# A minibinder against a Holdemanella GGDEF domain-containing protein

Our starting design was a helical minibinder of 67 residues, which sat with its second and third helices against a GGDEF domain-containing protein from Holdemanella.

The starting binder: QREPTQEEIYEIFEKEFGVTKKQLLENYAKRFGGSGPRSERIVANFLLRLYKTRPKERIRKFLREQQ

The target, possibly one domain of the full protein: MTKCFNRRAYDSDMEKLDLNTEWAYISLDLNGLKQANDSLGHSAGDELICAASNCMKFAFASYGKIYRMGGDEFVVWIQNSVSNLDSILQVFDATIHDWHGKYSNSISVSYGVVKSSEKSFDSVQEISKLADERMYQNKKDYYTTSCNDRRR

This is the structural model for those sequences.
Amino acid sequence: MTKCFNRRAYDSDMEKLDLNTEWAYISLDLNGLKQANDSLGHSAGDELICAASNCMKFAFASYGKIYRMGGDEFVVWIQNSVSNLDSILQVFDATIHDWHGKYSNSISVSYGVVKSSEKSFDSVQEISKLADERMYQNKKDYYTTSCNDRRR
Amino acid sequence: QREPTQEEIYEIFEKEFGVTKKQLLENYAKRFGGSGPRSERIVANFLLRLYKTRPKERIRKFLREQQ
Repeated sequence: MTKCFNRRAYDSDMEKLDLNTEWAYISLDLNGLKQANDSLGHSAGDELICAASNCMKFAFASYGKIYRMGGDEFVVWIQNSVSNLDSILQVFDATIHDWHGKYSNSISVSYGVVKSSEKSFDSVQEISKLADERMYQNKKDYYTTSCNDRRR
Repeated sequence: QREPTQEEIYEIFEKEFGVTKKQLLENYAKRFGGSGPRSERIVANFLLRLYKTRPKERIRKFLREQQ
């Protein structure tokens, strides 16, 4: 039961959504998963995936649904308390920063947010594309700012 | 109208929902590894958000599911 829904559930749920309601759409990527798998083994990668989903459930599950799209990609669809999204994200960010596990000392997640209040969206595809673009830009900024080698 | 302090929100959750600060922080540490004052503040902020945004019956359901 996770806790996280799969890609099939995402596809089914998105077909039924009324885009004229109050919502937020968050695209999330777990950073450094390939590196963890390659240098620390698959148990370390599995640990990071479980940690990411647990941090997302802690922060978001009371307000919406969490989907694992495959590999290191997640989507969160917020349907409740969208006006409090900034404080909800602060909890998520703080929990991510506070996390450490058996194989890894830290976890890093890049994400991009789209809110229903920004404009009238015509489709989920338009929403997901914008969220992905924002997530990707934050991922580039993360690697550039941290002075680390570029990673996925 | 005053927001509860960190210690007040833990007291509210114990009295209204039957979960102690110790239980909440132990469960948090099991899941996320953190402890100490920073973790206490994170959990308190989470509880405050939950308390302000969700009906009490939904909070009870959420707390049972976190066990």

Every structure and every change in binding here came from computational prediction, with nothing measured.

At one end of the interface, the binder's Tyr28 and Phe32 lay against the target's Phe58, while the binder's Tyr28, Arg38, Ser39 and Ile42 gathered around the target's Asp98. In the middle sat the binder's Phe46. At the far end, the binder's Thr53 and Arg54 reached the target loops carrying Tyr63 and Asn80. Each trial was built on, and compared with, the best design so far, which we'll call the incumbent.

## The two ends of the interface

We began by changing the binder's arginine 54 to tyrosine, and the predicted outcome was a large loss of binding. Arginine had hydrogen-bonded to the backbone of the target's Ser62 and rested against its Tyr63 and Asn80. With tyrosine, the binder could not be placed reliably. Perhaps a rigid ring fitted these loops less well than a flexible polar chain.

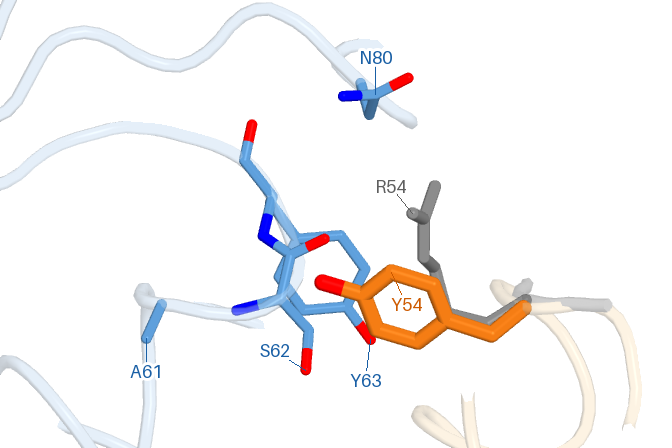
Arginine 54 (gray) to tyrosine (orange), overlaid on the earlier pose, with the target's Ser62, Tyr63 and Asn80 in blue. Only one of the repeated predictions is pictured each time, with dashes for its possible hydrogen bonds; the text counts only contacts that most of the models share.

The variant combining glycine 33 to serine with leucine 50 to tyrosine was predicted to lose much of its affinity. The glycine's backbone had hydrogen-bonded to the target's His100, while the leucine only grazed the target's Ser62 and Tyr63. No dependable complex emerged. Serine may have strained the loop, or tyrosine crowded the interface, but the trial could not separate them.

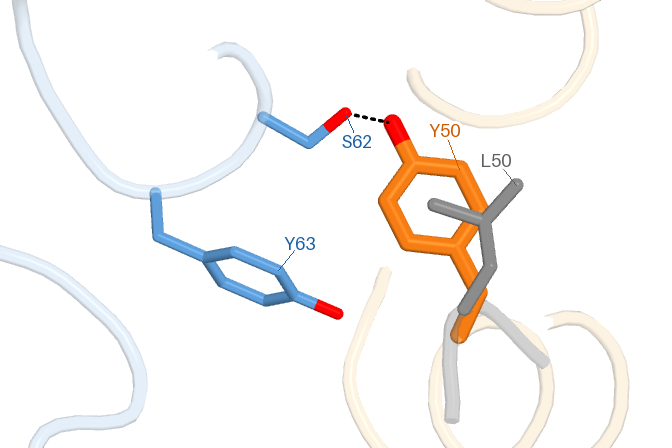
Leucine 50 to tyrosine, beside the target's Ser62 and Tyr63.

Had phenylalanine 32 to leucine and leucine 50 to alanine been adopted, the expected hold on the target would have been far weaker. The phenylalanine had nestled among the target's Asn54, Cys55, Phe58, Thr95 and Trp99. Both mutations removed nonpolar surface, but with the variant's position uncertain, neither could be blamed alone.

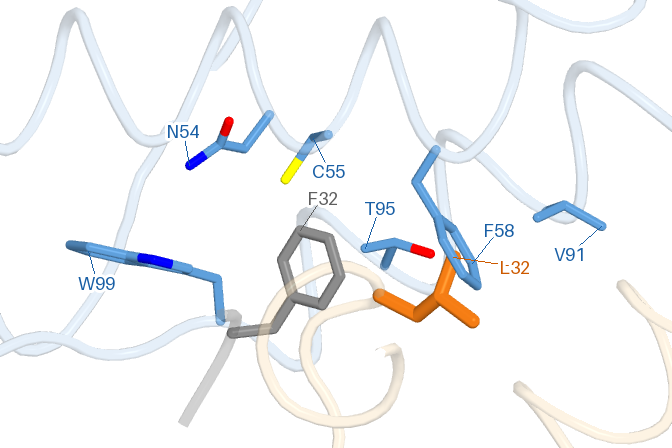
Phenylalanine 32 to leucine, overlaid on the earlier pose among the target's Cys55, Phe58 and Trp99.

## Around the target's Asp98

For isoleucine 42 to phenylalanine, the computed verdict was a large loss. From the third helix, isoleucine had leaned on the target's Ala94 and Asp98. The variant found no convincing fit, possibly because the gap between the helices was too narrow for a ring.

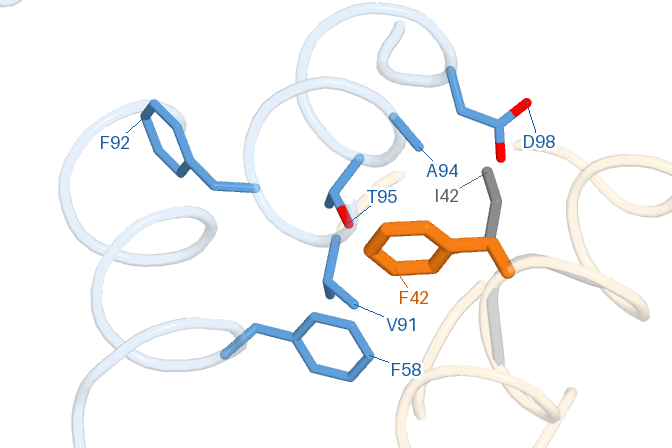
Isoleucine 42 to phenylalanine, superimposed near the target's Ala94, Thr95 and Asp98.

Next came tyrosine 28 to valine with serine 39 to threonine, and the modelled outcome was much poorer engagement. Both original side chains had hydrogen-bonded to the target's Asp98, and the tyrosine had also covered the target's Phe58. The new contacts were unresolved. Valine's lack of reach and of a hydroxyl could have mattered, as could threonine's extra methyl group.

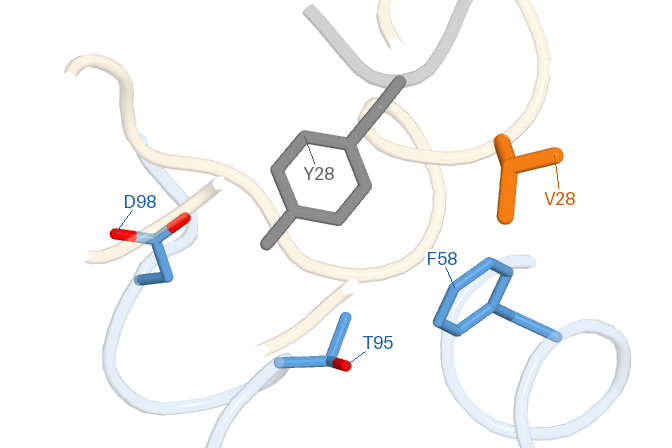
Tyrosine 28 to valine, superimposed beside the target's Phe58, Thr95 and Asp98.

The arginine 38 to tyrosine variant was expected to lose affinity sharply. Arginine had formed a salt bridge with the target's Asp98, and its neutral replacement left the binder without a well-defined seat. A reasonable inference was that this carboxylate favored a positive partner.

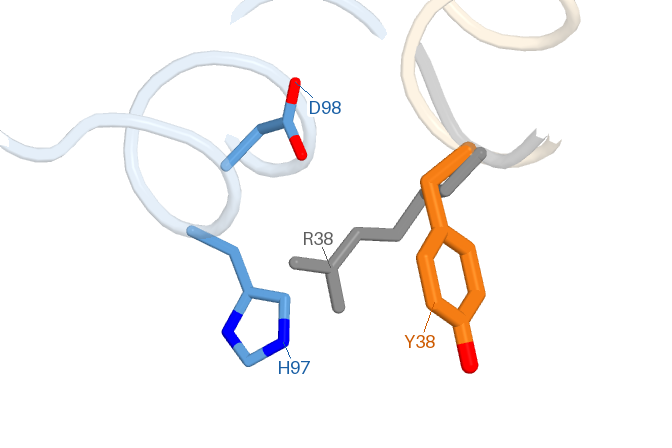
Arginine 38 to tyrosine, overlaid next to the target's His97 and Asp98.

## The target's Phe58 and its surroundings

With phenylalanine 62 to leucine, the target was predicted to be held more weakly. On the binder's fourth helix, phenylalanine had only brushed the target's Lys57, Phe58 and Ser62, and leucine brushed just the serine. Elsewhere, the binder's Phe46 came off the target's Val91, and the binder's Arg54 lost its hydrogen bond to the target's Ser62 backbone. So a residue with little direct contact may have been bracing others.

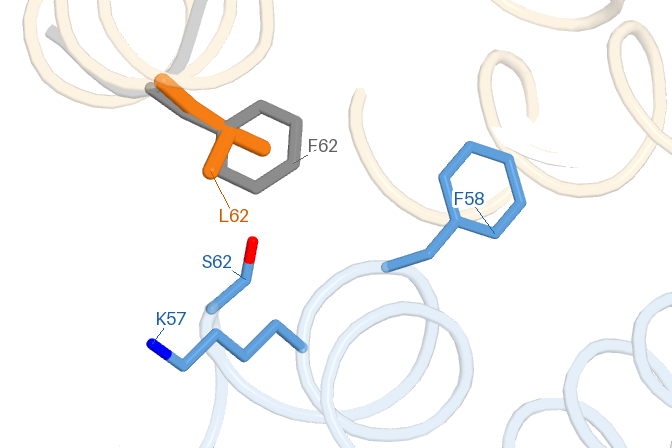
Phenylalanine 62 to leucine, with the target's Lys57, Phe58 and Ser62.

The computed call for tyrosine 28 to leucine was a heavy loss of binding. Tyrosine had offered a ring to the target's Phe58 and a hydrogen bond to its Asp98. The variant could not be positioned with confidence, which suggested that a nonpolar side chain alone was not enough here.

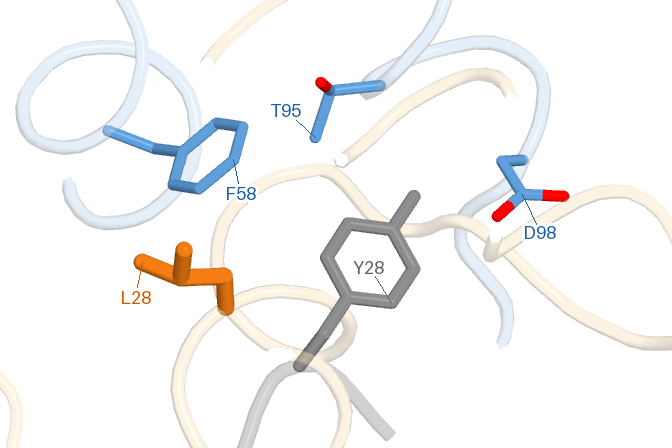
Tyrosine 28 to leucine, laid over the earlier pose by the target's Phe58 and Asp98.

Changing phenylalanine 46 to isoleucine brought a steep fall in predicted engagement. The ring had spanned the target's Phe58 and Val91, and no trustworthy arrangement replaced that one. Since both residues were hydrophobic, shape was the likelier cause, with a short, branched chain standing in poorly for a flat ring.

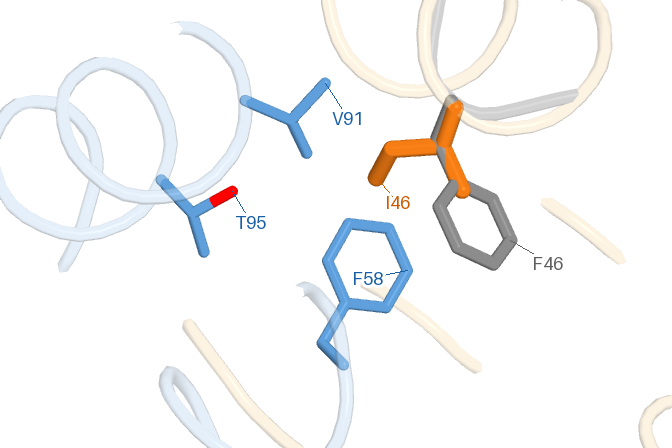
Phenylalanine 46 to isoleucine, superimposed against the target's Phe58 and Val91.

The arginine 38 to serine variant was computed to bind far more weakly. Serine had neither the charge nor the length for arginine's salt bridge to the target's Asp98, and the complex was left ill defined. A small neutral residue had now fared like a large one, pointing toward charge more than crowding.

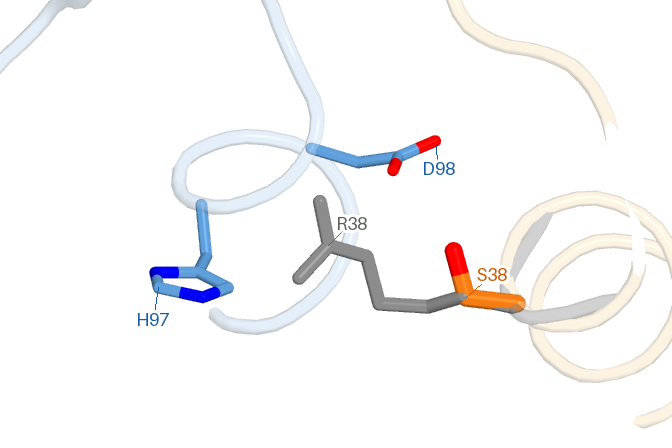
Arginine 38 to serine, overlaid near the target's His97 and Asp98.

With phenylalanine 46 to histidine, the target was predicted to be held more tightly. Histidine kept the contacts with the target's Phe58 and Val91, reached its Ala59, and hydrogen-bonded to the Phe58 backbone. Nearby, the binder's Arg49 gained contact with the target's Asn84 and a hydrogen bond to its Ser87. The binder's Leu50 settled against the target's Tyr63, although the binder's Thr53 left Asn84. Apparently a flat ring with a polar nitrogen suited a nonpolar patch edged by accessible backbone. This variant became the incumbent.

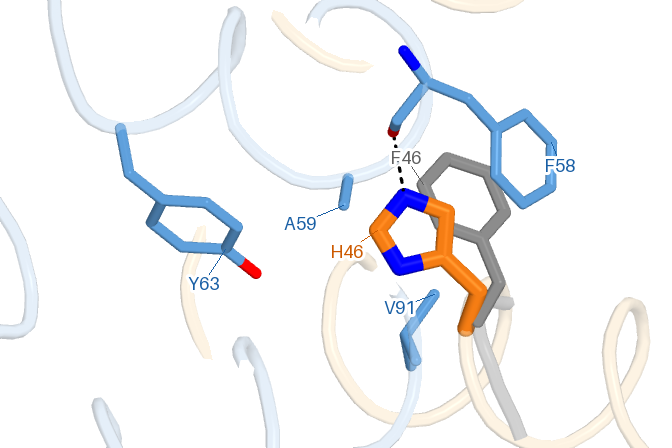
Phenylalanine 46 to histidine, among the target's Phe58, Ala59, Tyr63 and Val91.

## Polar contacts at the target's Asp98 and Asn80

With His46 now in the binder, the modelled verdict on serine 39 to aspartate was a large loss. Serine had hydrogen-bonded to the target's Asp98. The variant gave no reliable structure to inspect, but replacing a donor with a negative charge beside another carboxylate probably introduced repulsion.

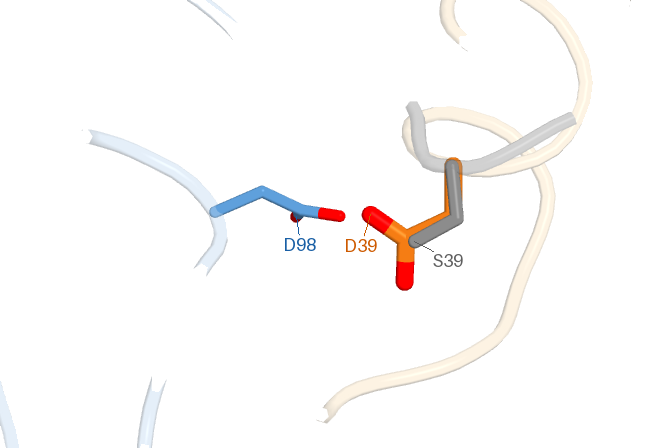
Serine 39 to aspartate, superimposed beside the target's Asp98.

The predicted outcome of arginine 54 to proline together with phenylalanine 62 to alanine was much weaker binding. In this incumbent, arginine had hydrogen-bonded to the target's Asn80 as well as its Ser62 backbone, and phenylalanine had rested on the target's Phe58. The variant's placement was uncertain. Proline could donate no hydrogen bond and alanine offered little surface, so either might have contributed.

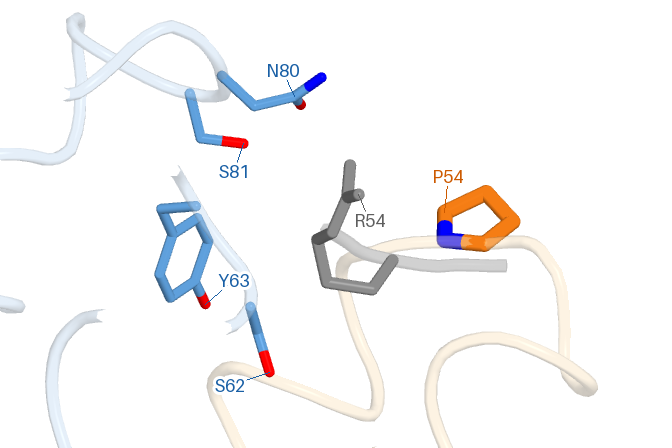
Arginine 54 to proline, overlaid among the target's Ser62, Tyr63 and Asn80.

The tyrosine 28 to glutamine variant was expected to give up a great deal of affinity. Glutamine still touched the target's Phe58, but tyrosine's packing and hydrogen bond with the target's Asp98 were gone. Taken with the leucine result, this suggested that the position needed a ring long and stiff enough to deliver a hydroxyl to the carboxylate.

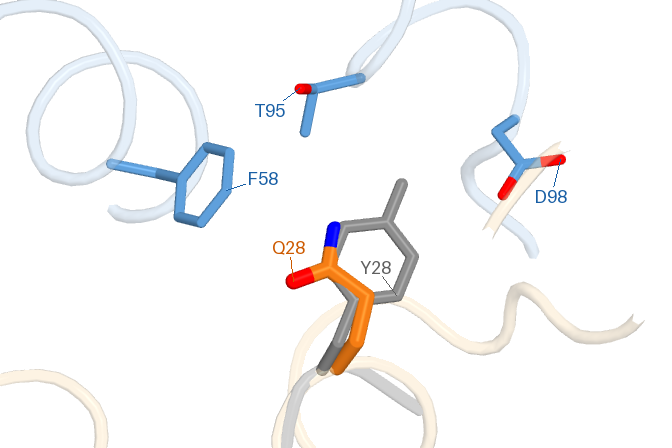
Tyrosine 28 to glutamine, with the target's Phe58, Thr95 and Asp98.

On changing arginine 54 to glutamine, the modelled hold on the target grew tighter. Glutamine gave up the hydrogen bond to the target's Ser62 backbone, but stayed against its Tyr63, kept a bond to its Asn80 and added one to its Ser81. The binder's Arg31 also came to rest on the target's Asn54, while the binder's Thr53 lost its bond to Tyr63. Positive charge seemed unnecessary here, and a shorter amide may have matched these neutral polar groups better. Gln54 joined His46 in the incumbent.

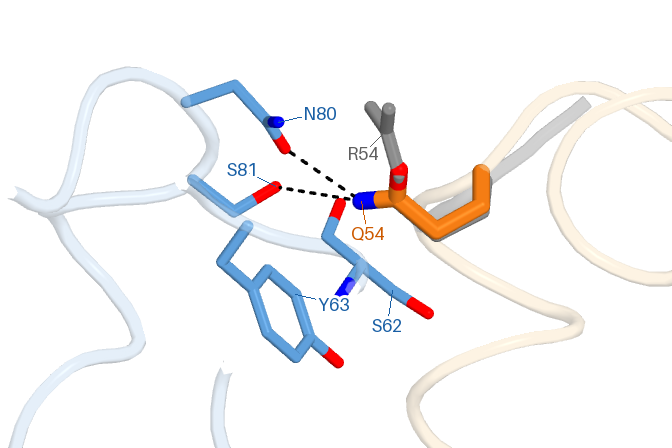
Arginine 54 to glutamine, near the target's Tyr63, Asn80 and Ser81.

## Along the target from Ser87 to His100

The computed call for arginine 49 to asparagine with arginine 58 to glutamate was a gain. The binder's Arg49 had hydrogen-bonded to the target's Asn84 and Ser87. Asparagine engaged both the side chain and backbone of Ser87, while its own backbone bonded to the target's Tyr63. The binder's Arg58 had touched the target's Ser62, whereas glutamate made no lasting contact. Meanwhile, the binder's Thr53 recovered its bond to Tyr63 and its contact with Asn84, and the binder's Arg31 stopped packing against the target's Asn54. The compact amide may have let the helix sit closer, though neither mutation was tested alone. Both entered the incumbent.

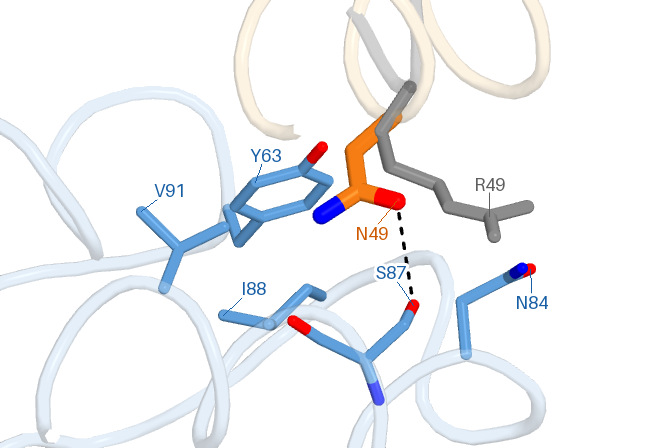
Arginine 49 to asparagine, beside the target's Tyr63, Asn84 and Ser87.

For arginine 38 to tryptophan, the predicted outcome was a severe loss. Tryptophan could not reproduce the salt bridge to the target's Asp98, and no credible binding arrangement appeared. Even a broad aromatic surface seemed a poor substitute for the charge.

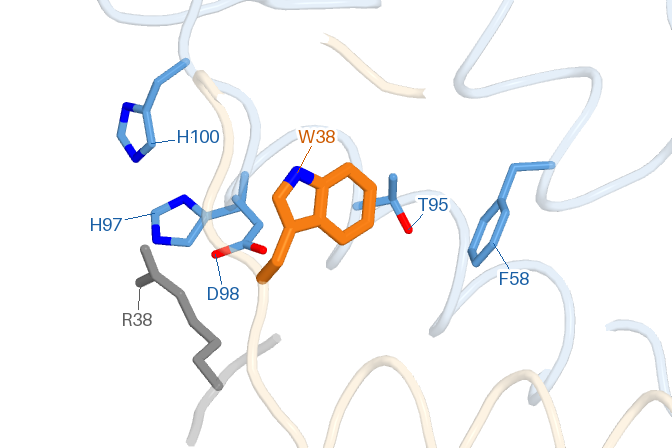
Arginine 38 to tryptophan, superimposed near the target's His97, Asp98 and His100.

The variant pairing phenylalanine 32 to glutamine with glycine 34 to lysine was predicted to keep roughly the incumbent's affinity. Glutamine traded the ring's broad packing for hydrogen bonds to the target's Thr95 and to the backbone of its Thr95 and Asp98, while the backbone link to its His100 remained. Where glycine had scarcely met Asp98, lysine formed a salt bridge with it and lay along the target's Trp99 and His100.

The binder's Arg38 lost its own salt bridge, and the binder's Tyr28 and Ile42 picked up contacts with the target's Thr95. Lysine may have taken over as the positive partner, with gains and losses roughly cancelling. Neither mutation was carried forward.

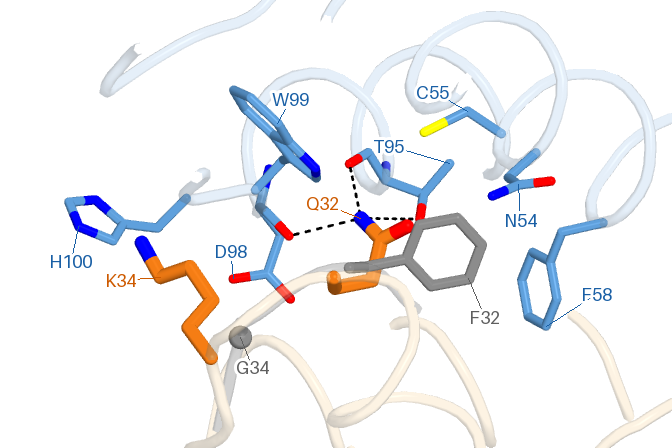
Phenylalanine 32 to glutamine and glycine 34 to lysine, with the target's Phe58, Thr95, Asp98, Trp99 and His100.

## The whole interface

The best design overall carried phenylalanine 46 to histidine, arginine 49 to asparagine, arginine 54 to glutamine and arginine 58 to glutamate. Its predicted binding ranked far above that of the start, and its interface was modelled with confidence.

Its sequence: QREPTQEEIYEIFEKEFGVTKKQLLENYAKRFGGSGPRSERIVANHLLNLYKTQPKEEIRKFLREQQ

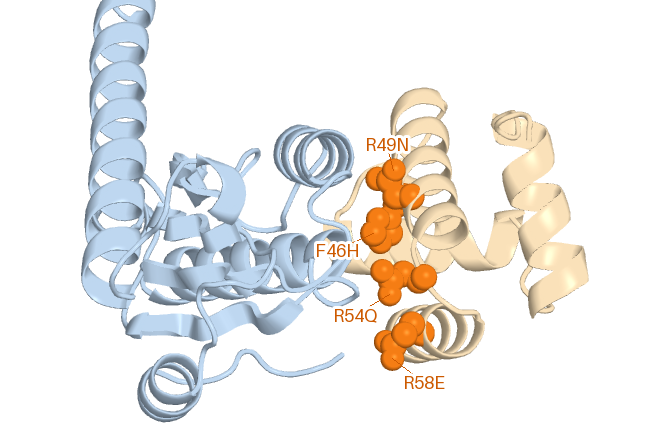
The final complex, with the target in pale blue, the binder in pale orange and side chains that differ from the start as orange spheres.

So what did this target want? Around its Asp98, the predictions favored a positive charge and hydroxyl donors, supplied by the binder's Arg38, Tyr28 and Ser39, with Ile42 packed alongside. Around its Phe58, they favored rings: the binder's Tyr28, Phe32, Phe62 and His46, the last also bonding to the backbone. Binder position 32 had some latitude, since glutamine was tolerated there when lysine at 34 came with it.

Toward the target's Tyr63, Asn80 and Ser87, the predictions favored neutral polar side chains of modest size. These were the binder's Gln54, Thr53 and Asn49, with Asn49 judged only alongside Glu58.

The changes they counselled against in the binder were leaving the target's Asp98 without a positive partner, placing an acid at 39, putting a bulky ring at 42 or 54, and giving up the ring at 28, 46 or 62.